The target was a response regulator receiver from Methanosarcina, and the sequence used may be a single domain of the protein.

Target sequence: MREKILIMGNGNNVHNNLQKVLEAENYNVVSASDNFSAIETVNEEKPDLVLLDTVYLETDGFEICRQLKDSPRYWWIPIMMLSERNKTEDGIKAFDSGADDYITMPFNPLELKARVGMILRRSRI

The site combined hydrophobic side chains on the target's helices with charged and aromatic residues nearby. The starting binder was a helical minibinder of 75 residues.

Starting binder sequence: MTPEEVIELFLRIVRERRQRPGGRTPFAEIREVLAGLTEAELEAVLALVRADPSIPGIIQFAVEVELEERREARQ

Computed backbone of the complex, before any changes:
């Protein structure tokens, strides 16, 4: 079964490029619906990896990351945070929130593929 | 600790992901270790990390942050 990657972002062109790159690597990529909270979406989709924008539906993405990582049900799900700003402070906040990785946009497709593959390999037993 | 031993420790911290909700993050543990290293040791670790693409990005980022903070503190 293909690994499932959930993208939690605002649906812009950058997120569409993320989806295309990851689908070309044969991942099952789904985007979050604005009808559900972040936790509800994770519960419904049961993803193997979450790509979380630092701003998601005008909500603080770092807070969403903390909520998932503090959850007894979801803390082990890997989270890669995405930022449109190349600022060290956002990376510190991401990792302080428990994120497993952090990438800035625009992204290098080879770097994205490598980081995603490595995170998914580490989450297997 | 040699730079290789430091990297091995960080790989264990990342791999063993045994914090509970509300526990210390891997990033916090890594930064605590880095704070005890000399700048020369940090540069040696960074060189090894940059040379090995299999090393998780959190490790490279943490080393870069520590070096940047030390440079800013000297100003």
């Amino acid at each position: 079964m293909r690994e499932k990657i959930l993208i939690m972002g605002n649906g812009n062109n950058v997120h569409n490029n993320l989806q295309k790159v990851l689908e070309a690597e044969n991942y099952n990529v789904v985007s979050a619906s604005d009808n559900f909270s972040a936790i509800e979406t994770v519960n419904e989709e049961k993803p193997d990896l979450v790509l979380l924008d630092t701003v998601y539906l005008e909500t603080d993405g770092f807070e969403i990351c903390r909520q998932l990582k503090d959850s007894p049900r979801y803390w082990w799900i890997p989270i890669m945070m995405l930022s449109e700003r190349n600022k060290t402070e956002d990376g510190i906040k991401a990792f302080d929130s428990g994120a497993d990785d952090y990438i800035t946009m625009p992204f290098n497709p080879l770097e994205l593929k490598a980081r995603v593959g490595m995170i998914l390999r580490r989450s297997r037993i | 600790m040699t730079p290789e031993e430091v990297i091995e420790l960080f790989l264990r911290i990342v791999r063993e992901r045994r914090q509970r909700p509300g526990g210390r993050t891997p990033f916090a543990e890594i930064r605590e270790v880095l704070a005890g290293l000399t700048e020369a040791e940090l540069e040696a670790v960074l060189a090894l990390v940059r040379a090995d693409p299999s090393i998780p990005g959190i490790i490279q980022f943490a080393v870069e942050v520590e070096l940047e903070e030390r440079r800013e503190a000297r100003q």

All structures and outcomes here were computed, with binding predicted from how a model scored the interface and nothing measured.

In the starting complex, binder residues F27, I58, F61 and V65 gathered around the target helix carrying G91, I92, F95 and D96. Binder P56 rested against target R122, and binder R17 formed a salt bridge with target D100 while lying near the like-charged target K69. Each design was made by mutating the running best, which at first was the starting binder.

## Design 1: P21S, P56E, I58V

Combining the loop mutations P21S and P56E with I58V in helix 4 gave a much poorer predicted binder. Binder P56 had lain against target R122 and binder I58 against target F95, while binder P21 had only grazed target D70. The mutant could not be placed reliably, so its contacts were unknown. Removing two prolines may have loosened the loops, and valine offered less hydrophobic surface, but these effects could not be separated.

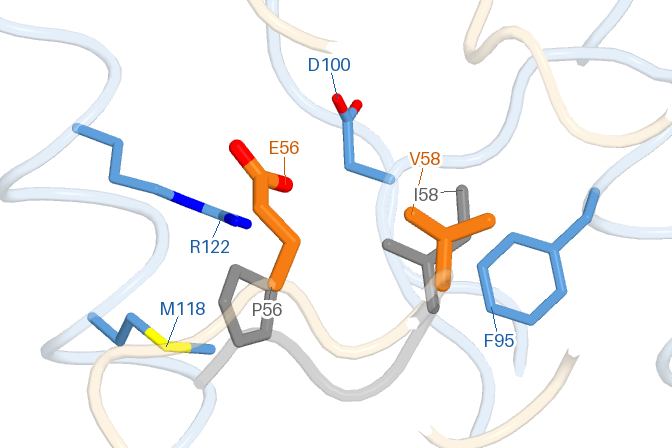
P56E and I58V beside target F95, D100, M118 and R122, with old side chains in gray, new ones in orange and target residues in blue. In every panel, a dashed line is a polar contact in that particular model; only those that persist from model to model count as bonds in the text.

## Design 2: F27L, I58V, E69Q

With F27L in helix 2 and I58V and E69Q in helix 4, computed binding went down. Binder L27 still met target I92 and F95 but no longer reached D96. Binder V58 stayed against target F95, and position 69 lost a faint contact with target I92. Elsewhere, binder V65 moved from target I92 to T88. Two smaller hydrophobic side chains probably fitted the target helix less snugly, although no single mutation could be blamed.

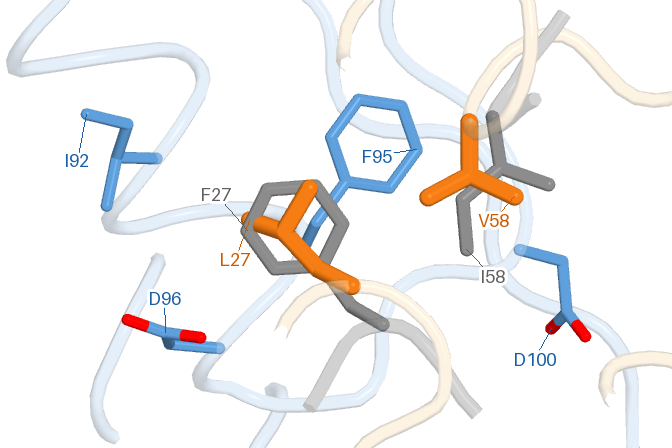
F27L and I58V with target I92, F95, D96 and D100.

## Design 3: I58F

The single mutation I58F in helix 4 ranked far worse than the running best. The new ring lay against target F95, as the isoleucine had, and binder P21 gained a contact with target W75. The contacts did not explain the drop. One possibility was that a rigid aromatic ring fitted badly in a space suited to a branched aliphatic side chain.

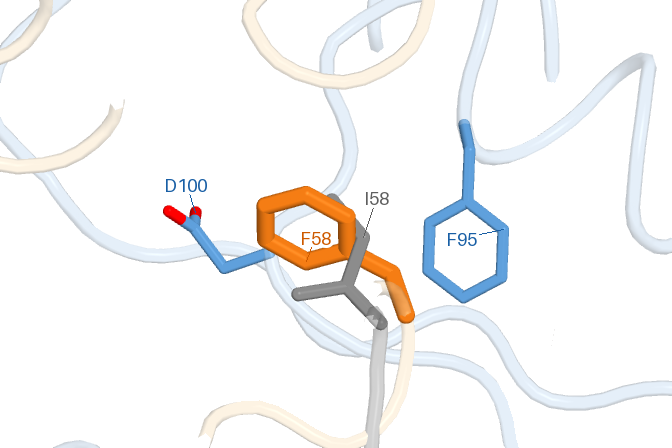
I58F next to target F95 and D100.

## Design 4: Q19R, F27S, E69N

Q19R in helix 1, F27S in helix 2 and E69N in helix 4 were together predicted to impair binding severely. Binder F27 had covered target I92, F95 and D96, whereas binder Q19 and E69 had been peripheral. No dependable arrangement emerged for the new complex. Exchanging a large hydrophobic ring for a small polar serine was a plausible cause, though it was not tested alone.

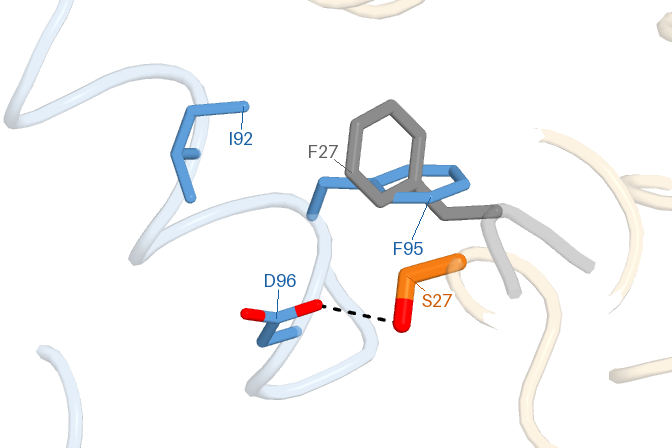
F27S with target I92, F95 and D96.

## Design 5: R31Y

R31Y, in helix 2, was far inferior by the score. The arginine had only brushed target I92, and the tyrosine found no lasting partner. The binder shifted, separating its F61 from target F95 and its V65 from target I92. Binder R17 and G22 gained hydrogen bonds to the target backbone, but these apparently did not make up for the lost hydrophobic packing.

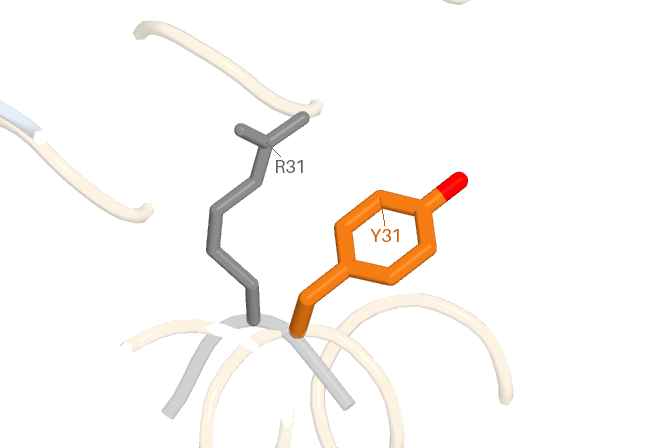
R31Y, with the old binder superimposed on the new pose.

## Design 6: F61M

After F61M in helix 4, computed binding fell sharply. Binder F61 had sat over target G91, I92 and F95, and with methionine there the binder's placement became uncertain. Glycine has no side chain, so target G91 probably left a shallow hollow that a flat ring filled better than a flexible chain could.

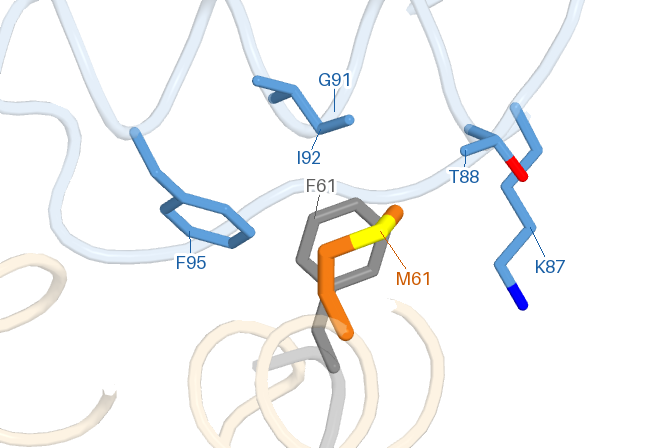
F61M near target K87, T88, G91, I92 and F95.

## Design 7: R31H, P56W, F61D

This design carried R31H in helix 2, P56W in a loop and F61D in helix 4, and it ranked much worse. It altered the proline that met target R122, the ring over target G91, I92 and F95, and a marginal arginine. The model gave no trustworthy complex. Burying aspartate against a nonpolar patch would be expected to be costly, though the bulky tryptophan or the histidine may also have contributed.

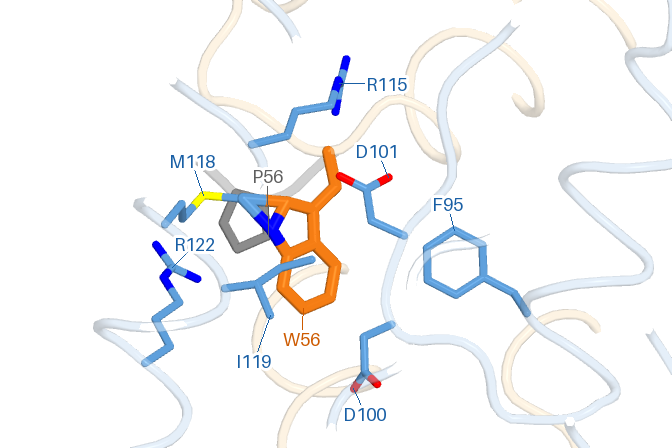
P56W among target residues including F95, M118, I119 and R122.

## Design 8: F27T

On its own, F27T in helix 2 produced a far poorer predicted binder. Of the phenylalanine's target partners, I92, F95 and D96, threonine kept only F95. The binder settled differently, with its I30 and A62 meeting target F95 and its F61 losing target I92 while gaining Y102. With the earlier leucine and serine designs, this suggested that a large ring at position 27 helped hold the binder in register.

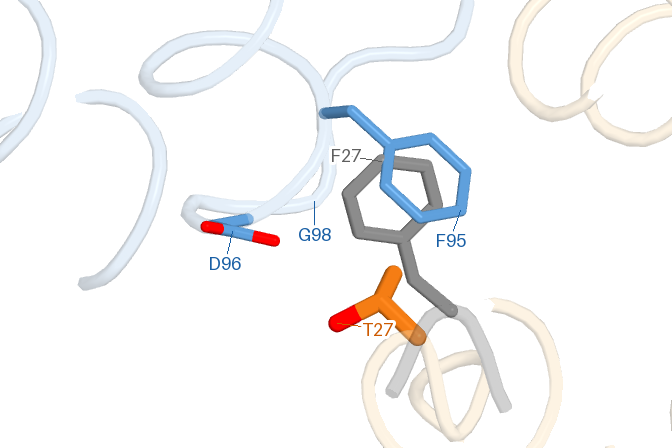
F27T with target F95, D96 and G98, the old binder overlaid on the new pose.

## Design 9: T25N

The loop mutation T25N left computed binding essentially unchanged. Threonine had skimmed target F95, D96 and G98, whereas asparagine hydrogen-bonded to the backbone of F95 and D96. Exposed hydrogen bonds largely replace bonds to water, which may be why these brought no clear gain. The mutation was not carried forward.

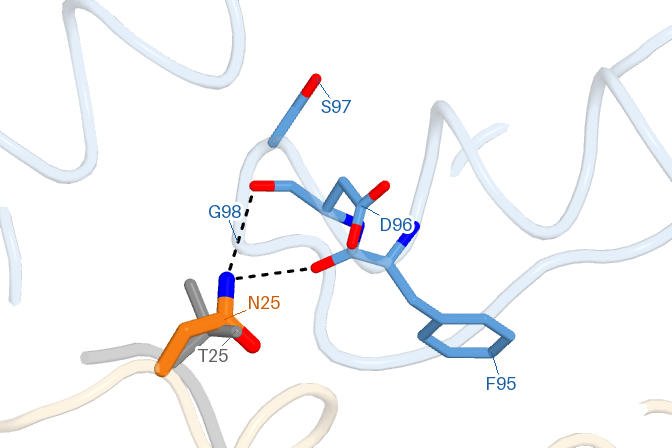
T25N alongside target F95, D96, S97 and G98.

## Design 10: P21R, S54N, F61L

Two loop mutations, P21R and S54N, joined F61L in helix 4, and the result was greatly inferior by the score. Binder P21 and S54 had made only glancing contacts, while F61 had been central. The new complex was too uncertain to read. As with methionine, leucine may have been unable to replace the flat ring, but the loop changes could have mattered too.

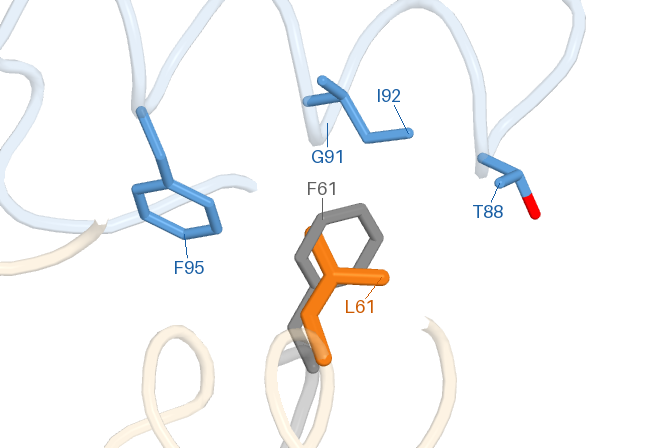
F61L with target T88, G91, I92 and F95.

## Design 11: G57S

G57S, at the start of helix 4, was predicted to improve binding and became the running best. Glycine had scarcely reached target D101 and R115, whereas serine formed a hydrogen bond to D101, on a target strand. A small hydroxyl is a good donor to a carboxylate, and this bond probably explained the gain. Binder P21 also met target W75 and binder R17 moved away from target K69, but both changes had appeared in designs that ranked worse.

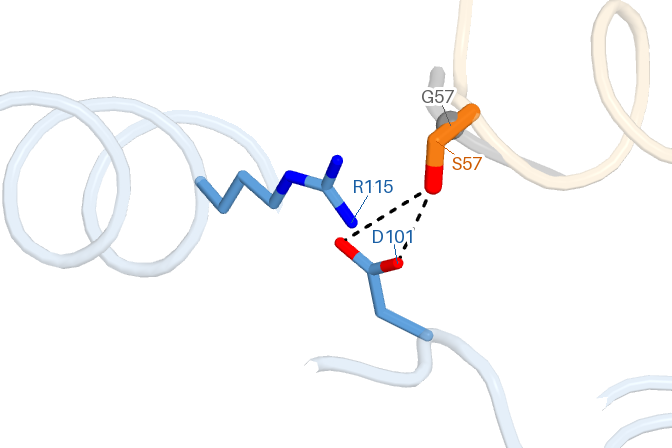
G57S beside target D101 and R115.

## Design 12: P53R

Adding the loop mutation P53R gave a design that ranked about level with the running best. Proline and arginine alike made only slight contact with target M118. The added charge seemed to find no partner at this edge of the site, and the proline was kept.

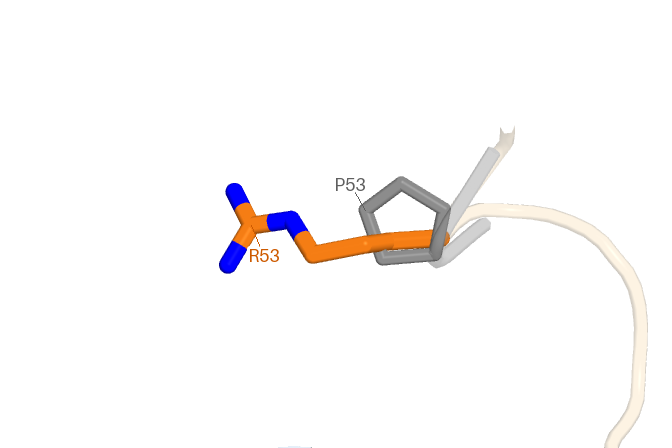
P53R in close-up, with no target residue near enough to be drawn.

## Design 13: F61Y

F61Y added a hydroxyl to the ring in helix 4, and computed binding dropped steeply. In the running best, binder F61 had contacted target T88, G91, I92 and F95. Tyrosine retained F95 and reached target Y102 but lost the rest. The hydroxyl probably could not be accommodated against the target helix and displaced the ring, so aromatic character alone appeared insufficient.

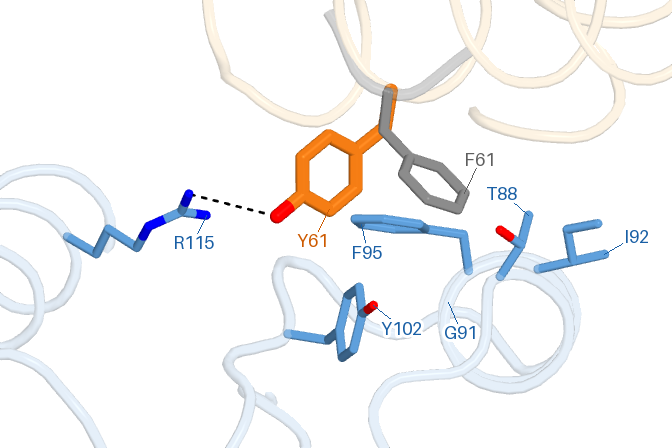
F61Y with target T88, G91, I92, F95, Y102 and R115.

## Design 14: R20L, S57D, I58K

R20L in a loop, with S57D and I58K in helix 4, made a much poorer predicted binder. Binder S57 had bonded to target D101, I58 had leaned on target F95, and R20 had lightly touched target W75. The mutant had no reliable docked position. Aspartate may have been repelled by target D101, and lysine would have brought a charge to a hydrophobic contact, but neither effect was isolated.

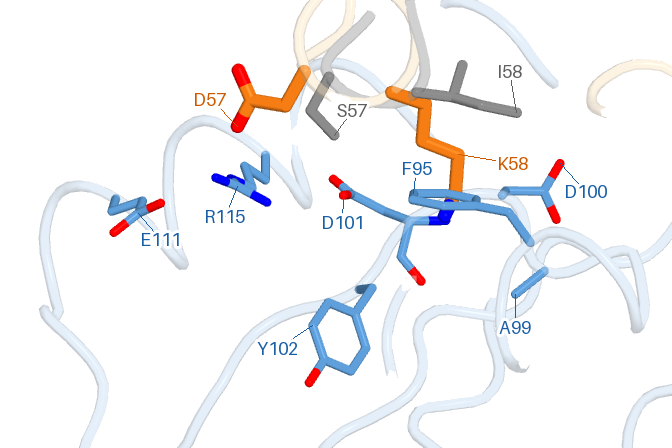
S57D and I58K, placed on the earlier design's pose, near target residues including F95, D100, D101 and R115.

## Design 15: R18Y, Q19E, E29Q

With R18Y and Q19E in helix 1 and E29Q in helix 2, the design ranked better, and all three mutations passed into the running best. Binder R18 had only skirted the target, but Y18 hydrogen-bonded to target D100 and lay against target R122, S123 and I125. Binder position 19 remained in faint contact with target W75, and position 29 still had no steady partner. Tyrosine, offering both a donor and a broad ring, was the likeliest contributor, although no design tested it alone.

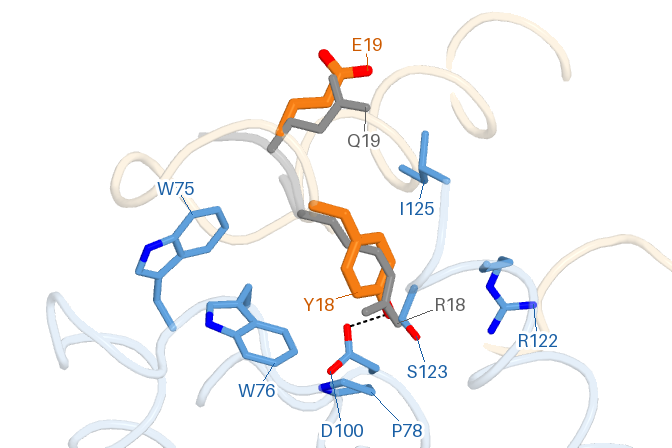
R18Y and Q19E with target W75, W76, P78, D100, R122, S123 and I125.

## Design 16: R20E, S57G, I58V

The loop mutation R20E, combined with S57G and I58V in helix 4, was predicted to impair binding greatly. Returning to glycine removed the hydrogen bond to target D101. Binder V58 still touched target F95, and E20, like the arginine, only grazed target W75. The result agreed with a useful role for binder S57, though the shorter valine and the charge reversal may have added to the loss.

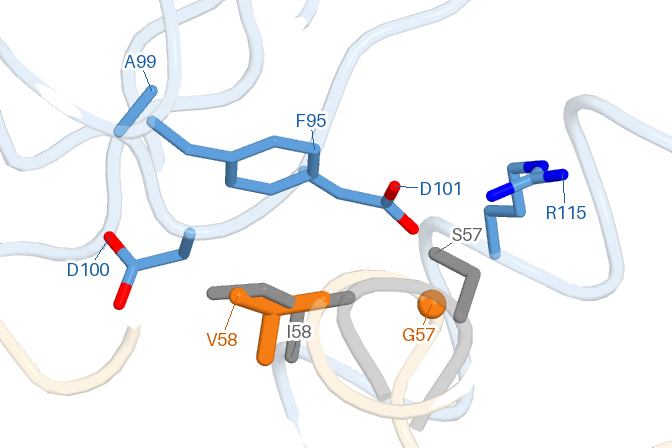
S57G and I58V near target F95, A99, D100, D101 and R115.

## Design 17: T25V

T25V, in a loop, ranked far below the running best. Threonine had lightly contacted target F95, D96 and G98, while the similarly sized valine made no stable contact. Binder F27 also lost target D96, although binder R24 gained a salt bridge with target D70. Since asparagine had been tolerated, a polar group at position 25 may have helped seat this loop beside the target backbone.

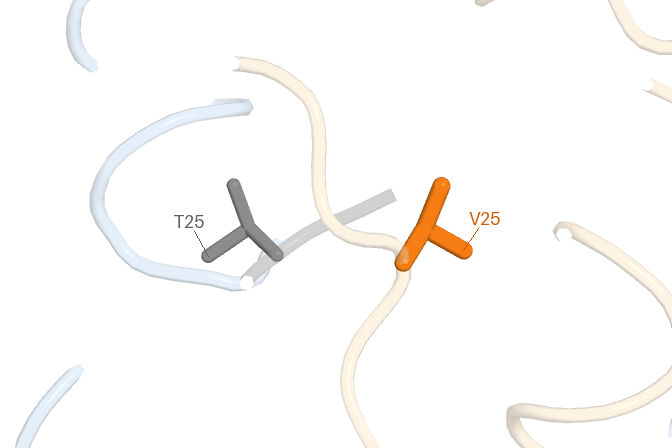
T25V, with the old binder aligned to the new pose.

## The best design overall

Design 15 was the best overall and was far superior to the starting binder by the score. It carried R18Y, Q19E, E29Q and G57S.

Final binder sequence: MTPEEVIELFLRIVRERYERPGGRTPFAQIREVLAGLTEAELEAVLALVRADPSIPSIIQFAVEVELEERREARQ

Its interface was modelled with confidence and retained the original hydrophobic cluster. In addition to the contacts of Y18 and S57, binder R15 lay against target I125 and binder P21 against target W75. Binder R17 paired with target D100 and hydrogen-bonded to the backbone of target W75 and I77, despite again lying close to target K69.

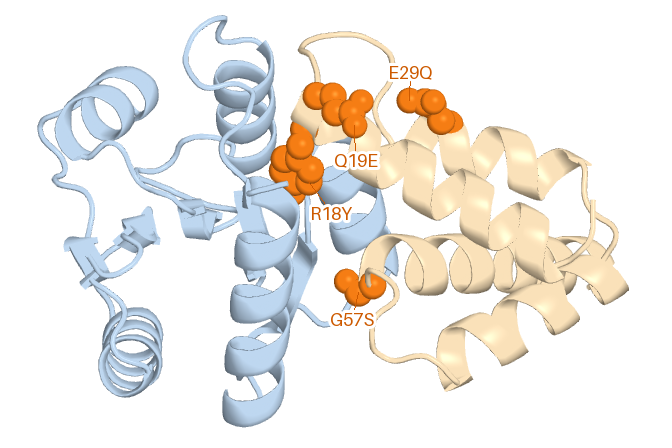
The final complex, with the target in pale blue, the binder in pale orange and side chains that differ from the start as orange spheres.

## What the target wanted from a binder

The predictions favored a closely fitted hydrophobic cluster around target G91, I92 and F95, built from binder F27, I58, F61 and V65. Shape appeared to matter as much as hydrophobicity: phenylalanine was preferred at 27 and 61, and isoleucine at 58. Around this cluster, the predictions favored a small hydrogen-bond donor at binder position 57 for target D101 and a polar residue at position 25. Target D100 was served by binder R17 and Y18, although the evidence for tyrosine came from a combined change. Binder P56 remained against target R122 but was never varied alone.

The changes to avoid, by these predictions, were smaller side chains at binder position 27, even conservative replacements at 61, phenylalanine at 58, valine at 25 and tyrosine at 31. Designs that put a charge in the hydrophobic cluster or an acid opposite target D101 also ranked far worse, though each carried other mutations as well.